# Exploring mutations in a minibinder against a Nocardia DUF3558 protein

The target is a DUF3558 domain-containing protein from Nocardia: MGFAIATAMALVGCESSSSEGDMFPSSPLPAAEPSLAASVPQGYDPCKDISAEVLASENLTLRGQADAEADGGVKWRGCRYGRSDGYVVSIRATNLTVEVVRGKQLPEAQEFTIAGRRAISTRQFDGPYIKEACTVDVSMQGGSLEFNLNNPASNRDTGSVDSCELARRLTEKVVPTMPATA

The starting design is a 91-residue minibinder: SEEQIYYNELKERLIKVIEEMKKKLEKILKKPDPKKKEKFDKVIEKYIEKVKKKITNYKKLSDDAKIELINELMEPLFETVKKLIYTYPVN

Structure prediction before any mutation:
Amino acid sequence: MGFAIATAMALVGCESSSSEGDMFPSSPLPAAEPSLAASVPQGYDPCKDISAEVLASENLTLRGQADAEADGGVKWRGCRYGRSDGYVVSIRATNLTVEVVRGKQLPEAQEFTIAGRRAISTRQFDGPYIKEACTVDVSMQGGSLEFNLNNPASNRDTGSVDSCELARRLTEKVVPTMPATA
Amino acid sequence: SEEQIYYNELKERLIKVIEEMKKKLEKILKKPDPKKKEKFDKVIEKYIEKVKKKITNYKKLSDDAKIELINELMEPLFETVKKLIYTYPVN
């Protein structure tokens, strides 16, 4: 005879997955990162709006779409360009802001200004090949325009040049042509 | 042969860069929780296997094709790593 059906009280203890007590999960994501816009910035299409003059000045030709998404609502929309024997770059609108990129504390992060817009250049790794890739993000309303450039040293045309030098050169040509409202 | 030596050197370079990126990502992300690390490791391992297969199948390439191969292989790796960087918190 003994039933300690200690019912309700000793329950699984409501792990606080109980949202909700405090409300819906207004608890932020654990990392406390800034919220991302729901969509990528509008008002500039890097697949169509980059002038032929700028592309020709870098010997770039369109190589395809570079749209992508990642968990957490991160989105990229844009196109990939390349030059024979030279670098390849994706140019994409993304809902990642310069502030979000800065918060990742990536190698060789440097902030600067292009045509009145905040910008940041970064690498994805350290090591002997660090000069072969560079990302520049240039602020837009609701995100940034991302230039993600790859330049292996084996490239005959551009391989001796640091990828961040190439990326900044390209952004300095593209960004001034963007509408002020982008 | 010289072609075989070139392919072996290219393969070793790509594998080394991939491994350095993996080490760097682990360092930047500061010991992600075990499930996230396992998912990351699986993605990188699958990519390394794709690279090995592509290198094995390109035994006789012109110089232009060799350069294009490096760009073709490195871009998806960088994209994969970028997605992981922004999916997981830093600290």

The binder's helix 3 lies across the target's strands, meeting aromatic W76, charged R80, R92 and E146, and nearby K104. Helix 1 reaches the target loop carrying F125 and Y129. Every structure here, like every gain, loss or unchanged result, is computed rather than measured.

Mutations always refer to the binder. Each trial starts from the best design so far, and only improvements are carried forward.

## 1. D63L and K82Y

These helix 3 mutations give a poorer predicted binder. K82 forms a salt bridge with target E146 and hydrogen bonds with target Q124 and T135. Tyrosine replaces these with a hydrogen bond to E146. Position 63 makes no steady contact either way, so the bulky ring may be a poor fit for this polar site.

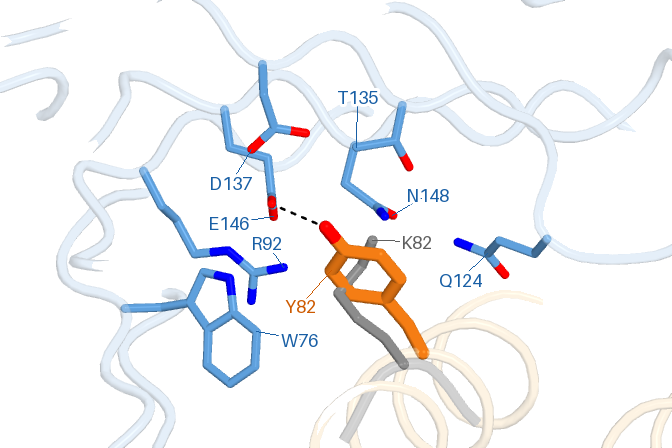
K82Y, with the old side chain gray and the new orange, near target W76, Q124, T135 and E146 in blue. Throughout, dashed lines are the polar contacts of just the one model drawn; only those that persist from model to model count as bonds in the text.

## 2. R13K and P32D

Predicted binding is essentially unchanged. On helix 1, lysine preserves arginine's contact with target Y129 and its salt bridge to target E132. Loop position 32 has no steady partner before or after.

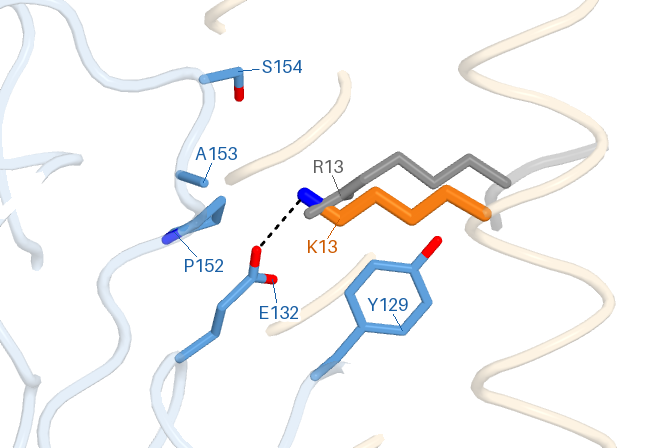
R13K beside target Y129 and E132.

## 3. I85R and Y86W

The result is a poorer predicted binder. Near the end of helix 3, R85 keeps the backbone hydrogen bond to target K104 but loses isoleucine's packing against it. The larger W86 trades target V100 for W76. Hydrogen bonds from binder F78 and K82 to target Q124 disappear, suggesting that the added bulk unsettles the helix.

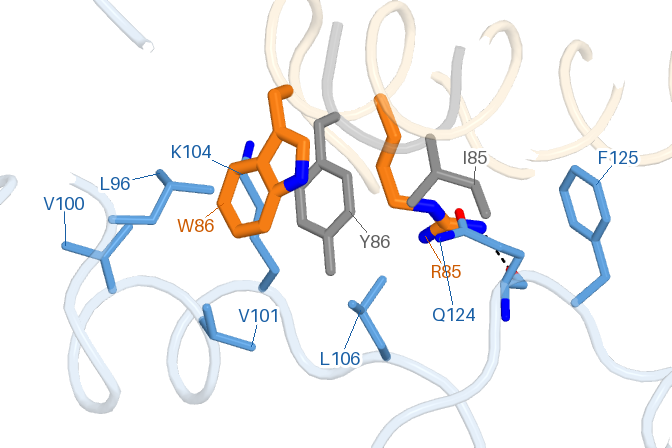
Y86W and I85R near target L96, K104, L106 and Q124.

## 4. K24I and V90M

This pair makes a better predicted binder and becomes the best design so far. On helix 1, K24 only grazes the target, whereas isoleucine rests against target P107. Loop residue M90 touches target K104 as valine does. The new nonpolar contact is a plausible explanation, though neither mutation is tested alone.

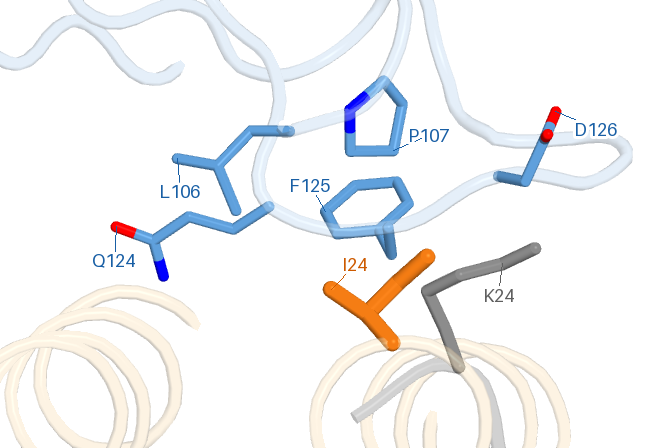
K24I beside target L106, P107 and F125.

## 5. E75F and Y86F

With two new phenylalanines, the design is a poorer predicted binder. Midway along helix 3, F75 still touches target R80 but cannot form glutamate's salt bridge. F86 keeps tyrosine's neighbors. The lost charge pair seems the likelier cause, although the missing hydroxyl could also matter.

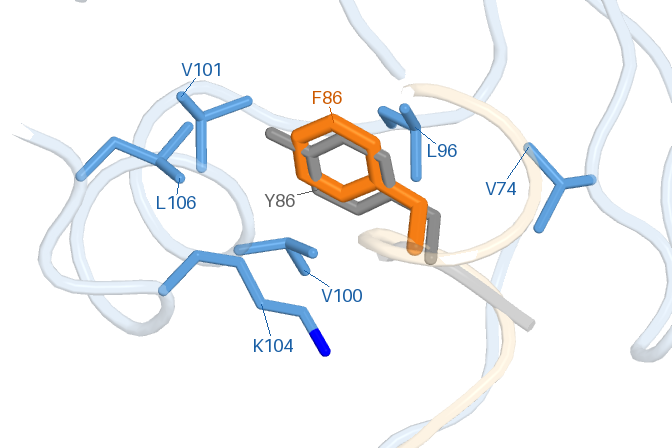
Y86F among target L96, V100, V101 and K104.

## 6. Y86V and T87R

This variant is a far poorer predicted binder. Beforehand, Y86 nestles among target L96, V100, V101 and K104, while T87 touches target D71. The mutant cannot be placed reliably, so its contacts are unknown. Valine may be too short to fill that largely nonpolar site.

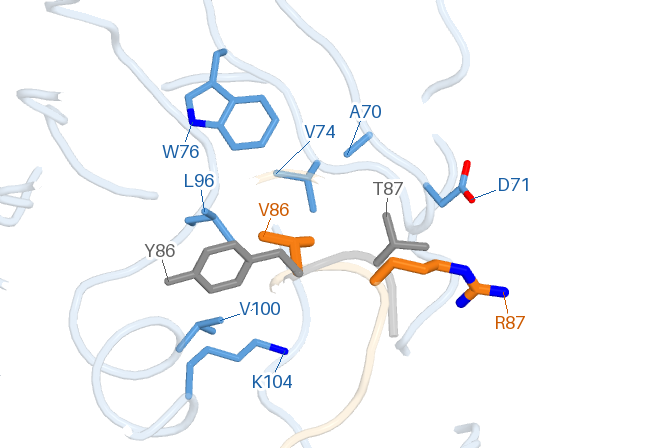
Y86V and T87R with target D71, L96, V100 and K104.

## 7. R13W and E20L

These helix 1 changes yield a poorer predicted binder. W13 stays against target Y129 but gives up the salt bridge to target E132. Position 20 moves from target D126 and G127 to F125. The new hydrophobic contact may not repay the lost interactions.

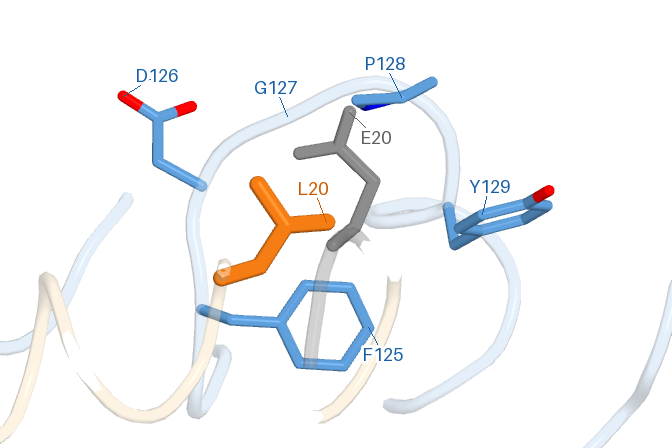
E20L near target F125, D126 and G127.

## 8. F78M and I85K

A far poorer predicted binder results. On helix 3, F78 lies against target F125, A133 and N150; methionine loses the latter two, along with the backbone hydrogen bond to target Q124. K85 gives up isoleucine's packing against target K104 and Q124. Both flexible replacements probably fit less snugly.

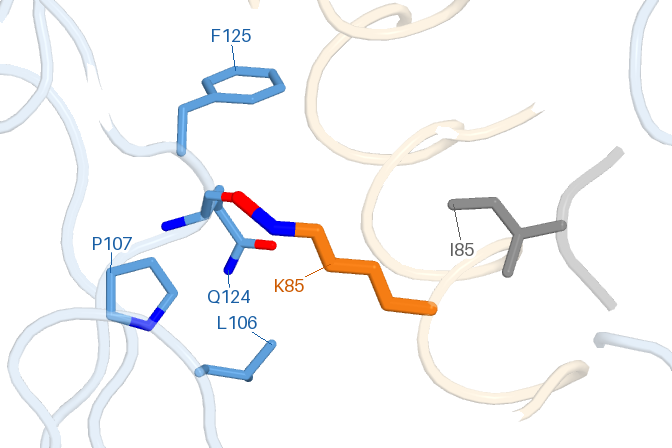
I85K near target L106 and Q124, with the old binder laid onto the new pose.

## 9. E20N and I85S

This design, too, is a far poorer predicted binder. N20 gains a hydrogen bond to the backbone of target D126, but little S85 hardly reaches target K104 and L106, and its backbone bond to K104 is gone. With trials 3 and 8, this suggests that position 85 needs nonpolar bulk.

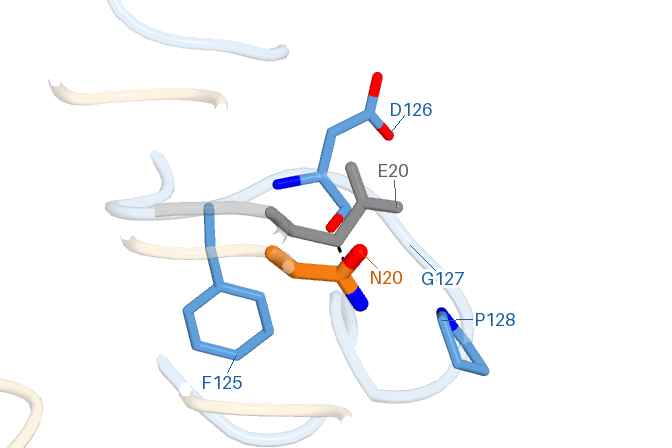
E20N beside target D126 and G127.

## 10. I28T and E75R

Together these make a poorer predicted binder. Position 28, on helix 1, only skims the target with either side chain. R75 puts a positive charge beside target R80, replacing a salt bridge with likely repulsion. As in trial 5, an acid appears preferable here.

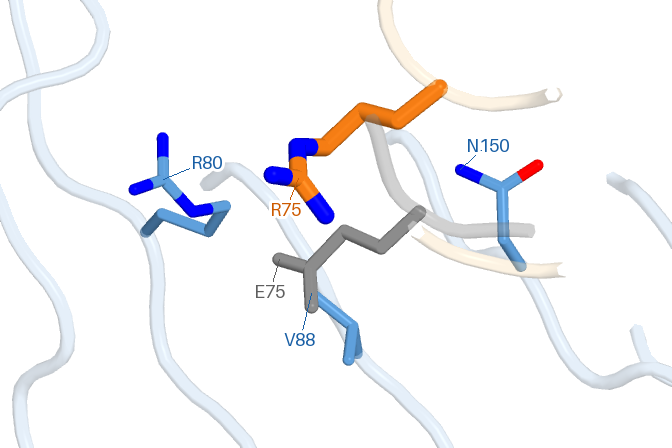
E75R near target R80, V88 and N150.

## 11. I28F and D63T

The design is a comparable predicted binder. F28 reaches target K104, which isoleucine only brushes, and position 63 remains at the fringe of target R156. An added contact need not bring an improvement.

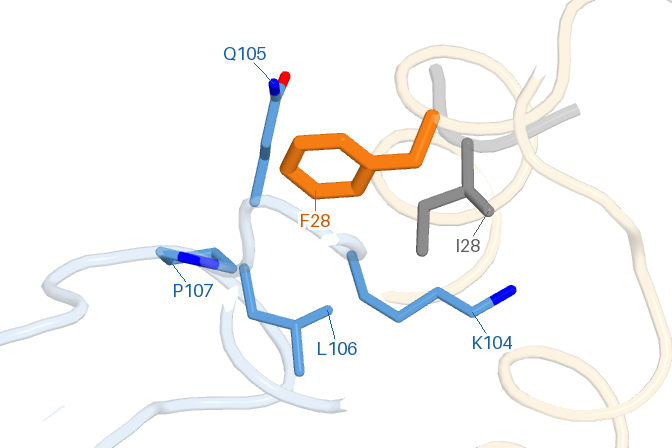
I28F near target K104 and L106.

## 12. K83E and Y86L

The mutant is a poorer predicted binder. On helix 3, E83 loses target A70 but gains a salt bridge to target R92. L86 gains a backbone hydrogen bond to target K104, yet of tyrosine's packing partners retains only target L96. Reduced packing and lost hydrogen bonds to target Q124 may outweigh the gains.

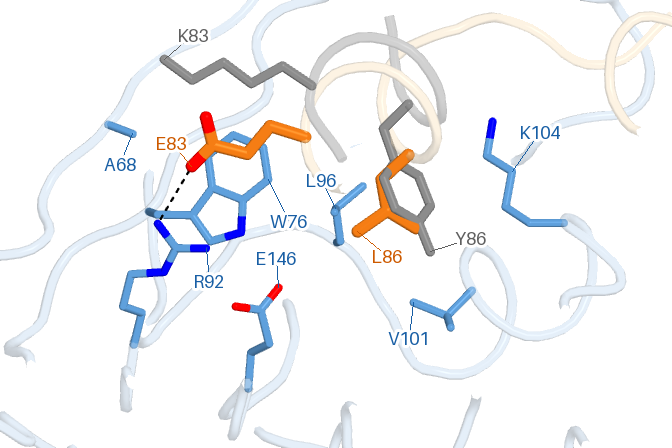
Y86L and K83E with target W76, R92, L96 and K104.

## 13. D64S and I67V

Predicted binding holds about level. Early in helix 3, S64 exchanges a salt bridge with target R156 for a hydrogen bond to target D85, while V67 keeps isoleucine's contact with target N155. This edge appears tolerant.

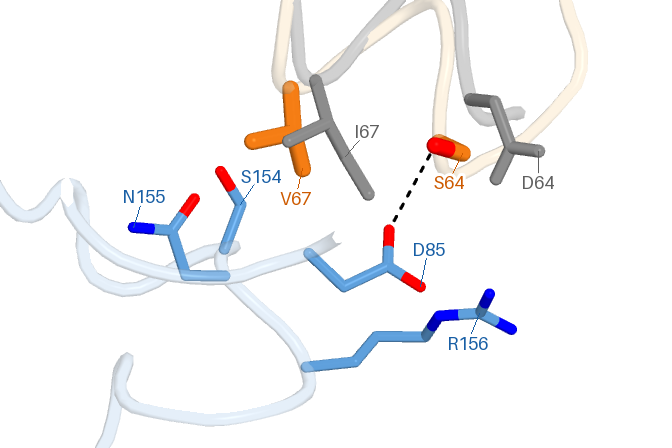
I67V and D64S near target D85, N155 and R156.

## 14. D63V and Y88F

These mutations make little difference to predicted binding. Position 63 still scarcely meets target R156. Loop residue 88 bonds to target K104 through its backbone, which phenylalanine also supplies.

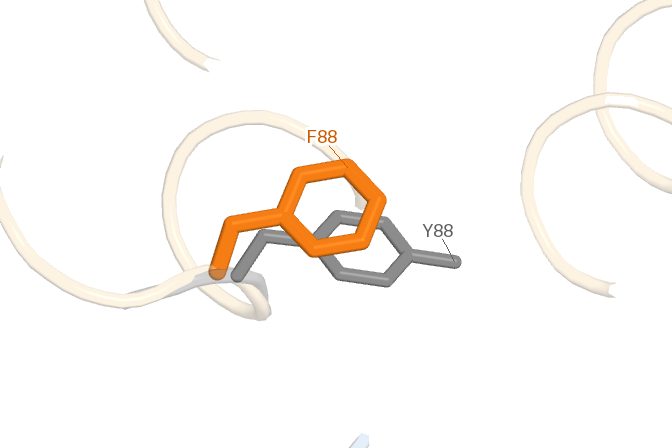
Y88F, with no target residue close enough to be drawn.

## 15. N71Y and K83G

This helix 3 pair produces a poorer predicted binder. Position 71 moves from target V88 to R80 and N150, while glycine gives up lysine's packing against target A70 and W76. Binder F78 also loses contacts. Tyrosine may displace the helix, and glycine may destabilize it.

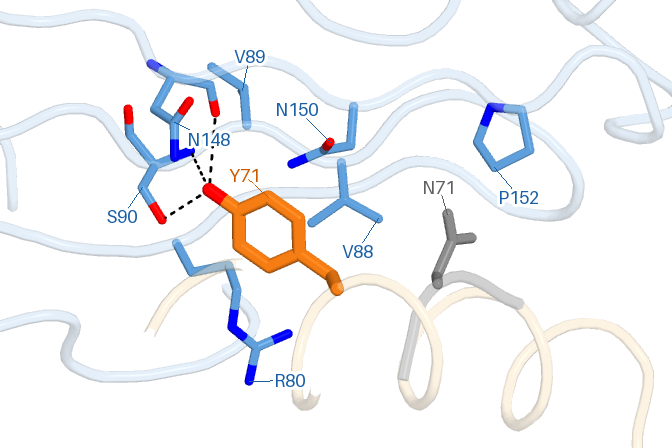
N71Y near target R80, V88 and N150.

## 16. E20K and K82Q

The result is a far better predicted binder, and both mutations are kept. Q82 remains against target W76, replacing lysine's salt bridge and hydrogen bonds with hydrogen bonds to target R92, E146 and N148. An amide both donates and accepts such bonds, which may suit this site of mixed charge.

K20 loses glutamate's contacts with target D126 and G127 and finds no steady partner. The pose shifts, with helix 1 releasing target Y129 and E132 and helix 2 engaging target P107, F125 and D126. The contacts do not reveal which mutation drives this rearrangement or the gain.

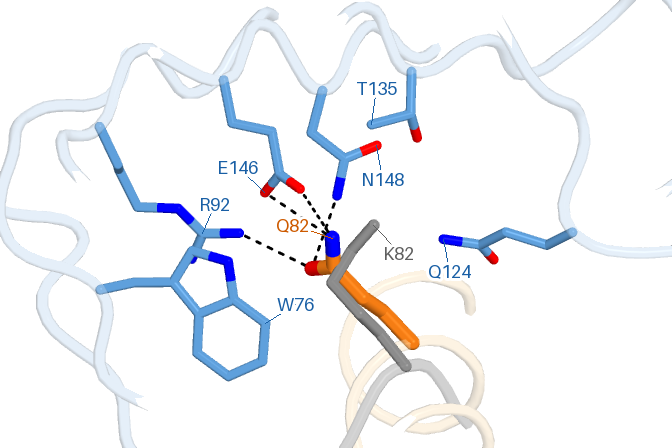
K82Q among target W76, R92, E146 and N148.

## What this target wants from a binder

The best design overall, a far better predicted binder than the start, carries E20K, K24I, K82Q and V90M: SEEQIYYNELKERLIKVIEKMKKILEKILKKPDPKKKEKFDKVIEKYIEKVKKKITNYKKLSDDAKIELINELMEPLFETVQKLIYTYPMN

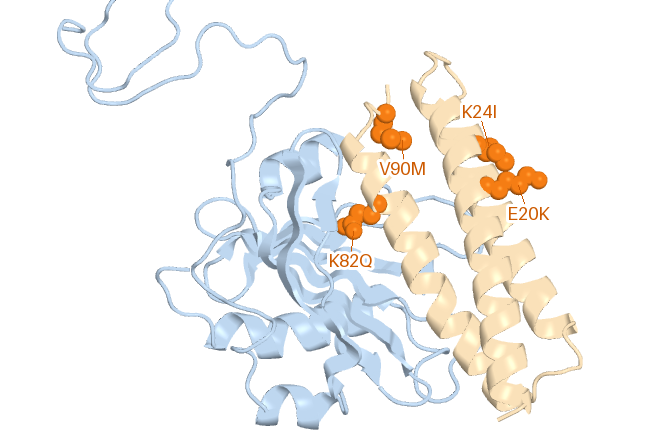
The final complex, with the target pale blue, the binder pale orange and the mutated side chains as orange spheres.

The predictions favor an interface carried by binder helix 3, although paired mutations make each preference an inference. They favor aromatic F78 against target F125, nonpolar I85 against target K104 and L106, and tyrosine at 86 beside target L96. Among polar residues, they favor acidic E75 opposite target R80 and glutamine at 82, tested only alongside K20. Binder E79, never varied, pairs with target R92.

In the final model, helix 2 covers target F125 and Y129 with nonpolar I44 and I48, and its K52 pairs with target E132. Binder I24 and M90 no longer make steady contacts.

Binder positions 63, 64, 67 and 88 tolerate the substitutions in trials 11, 13 and 14. The predictions disfavor designs that remove the acid at 75 or the ring at 78, make 85 polar, resize 86, or introduce tyrosine at 71 or 82 or glycine at 83.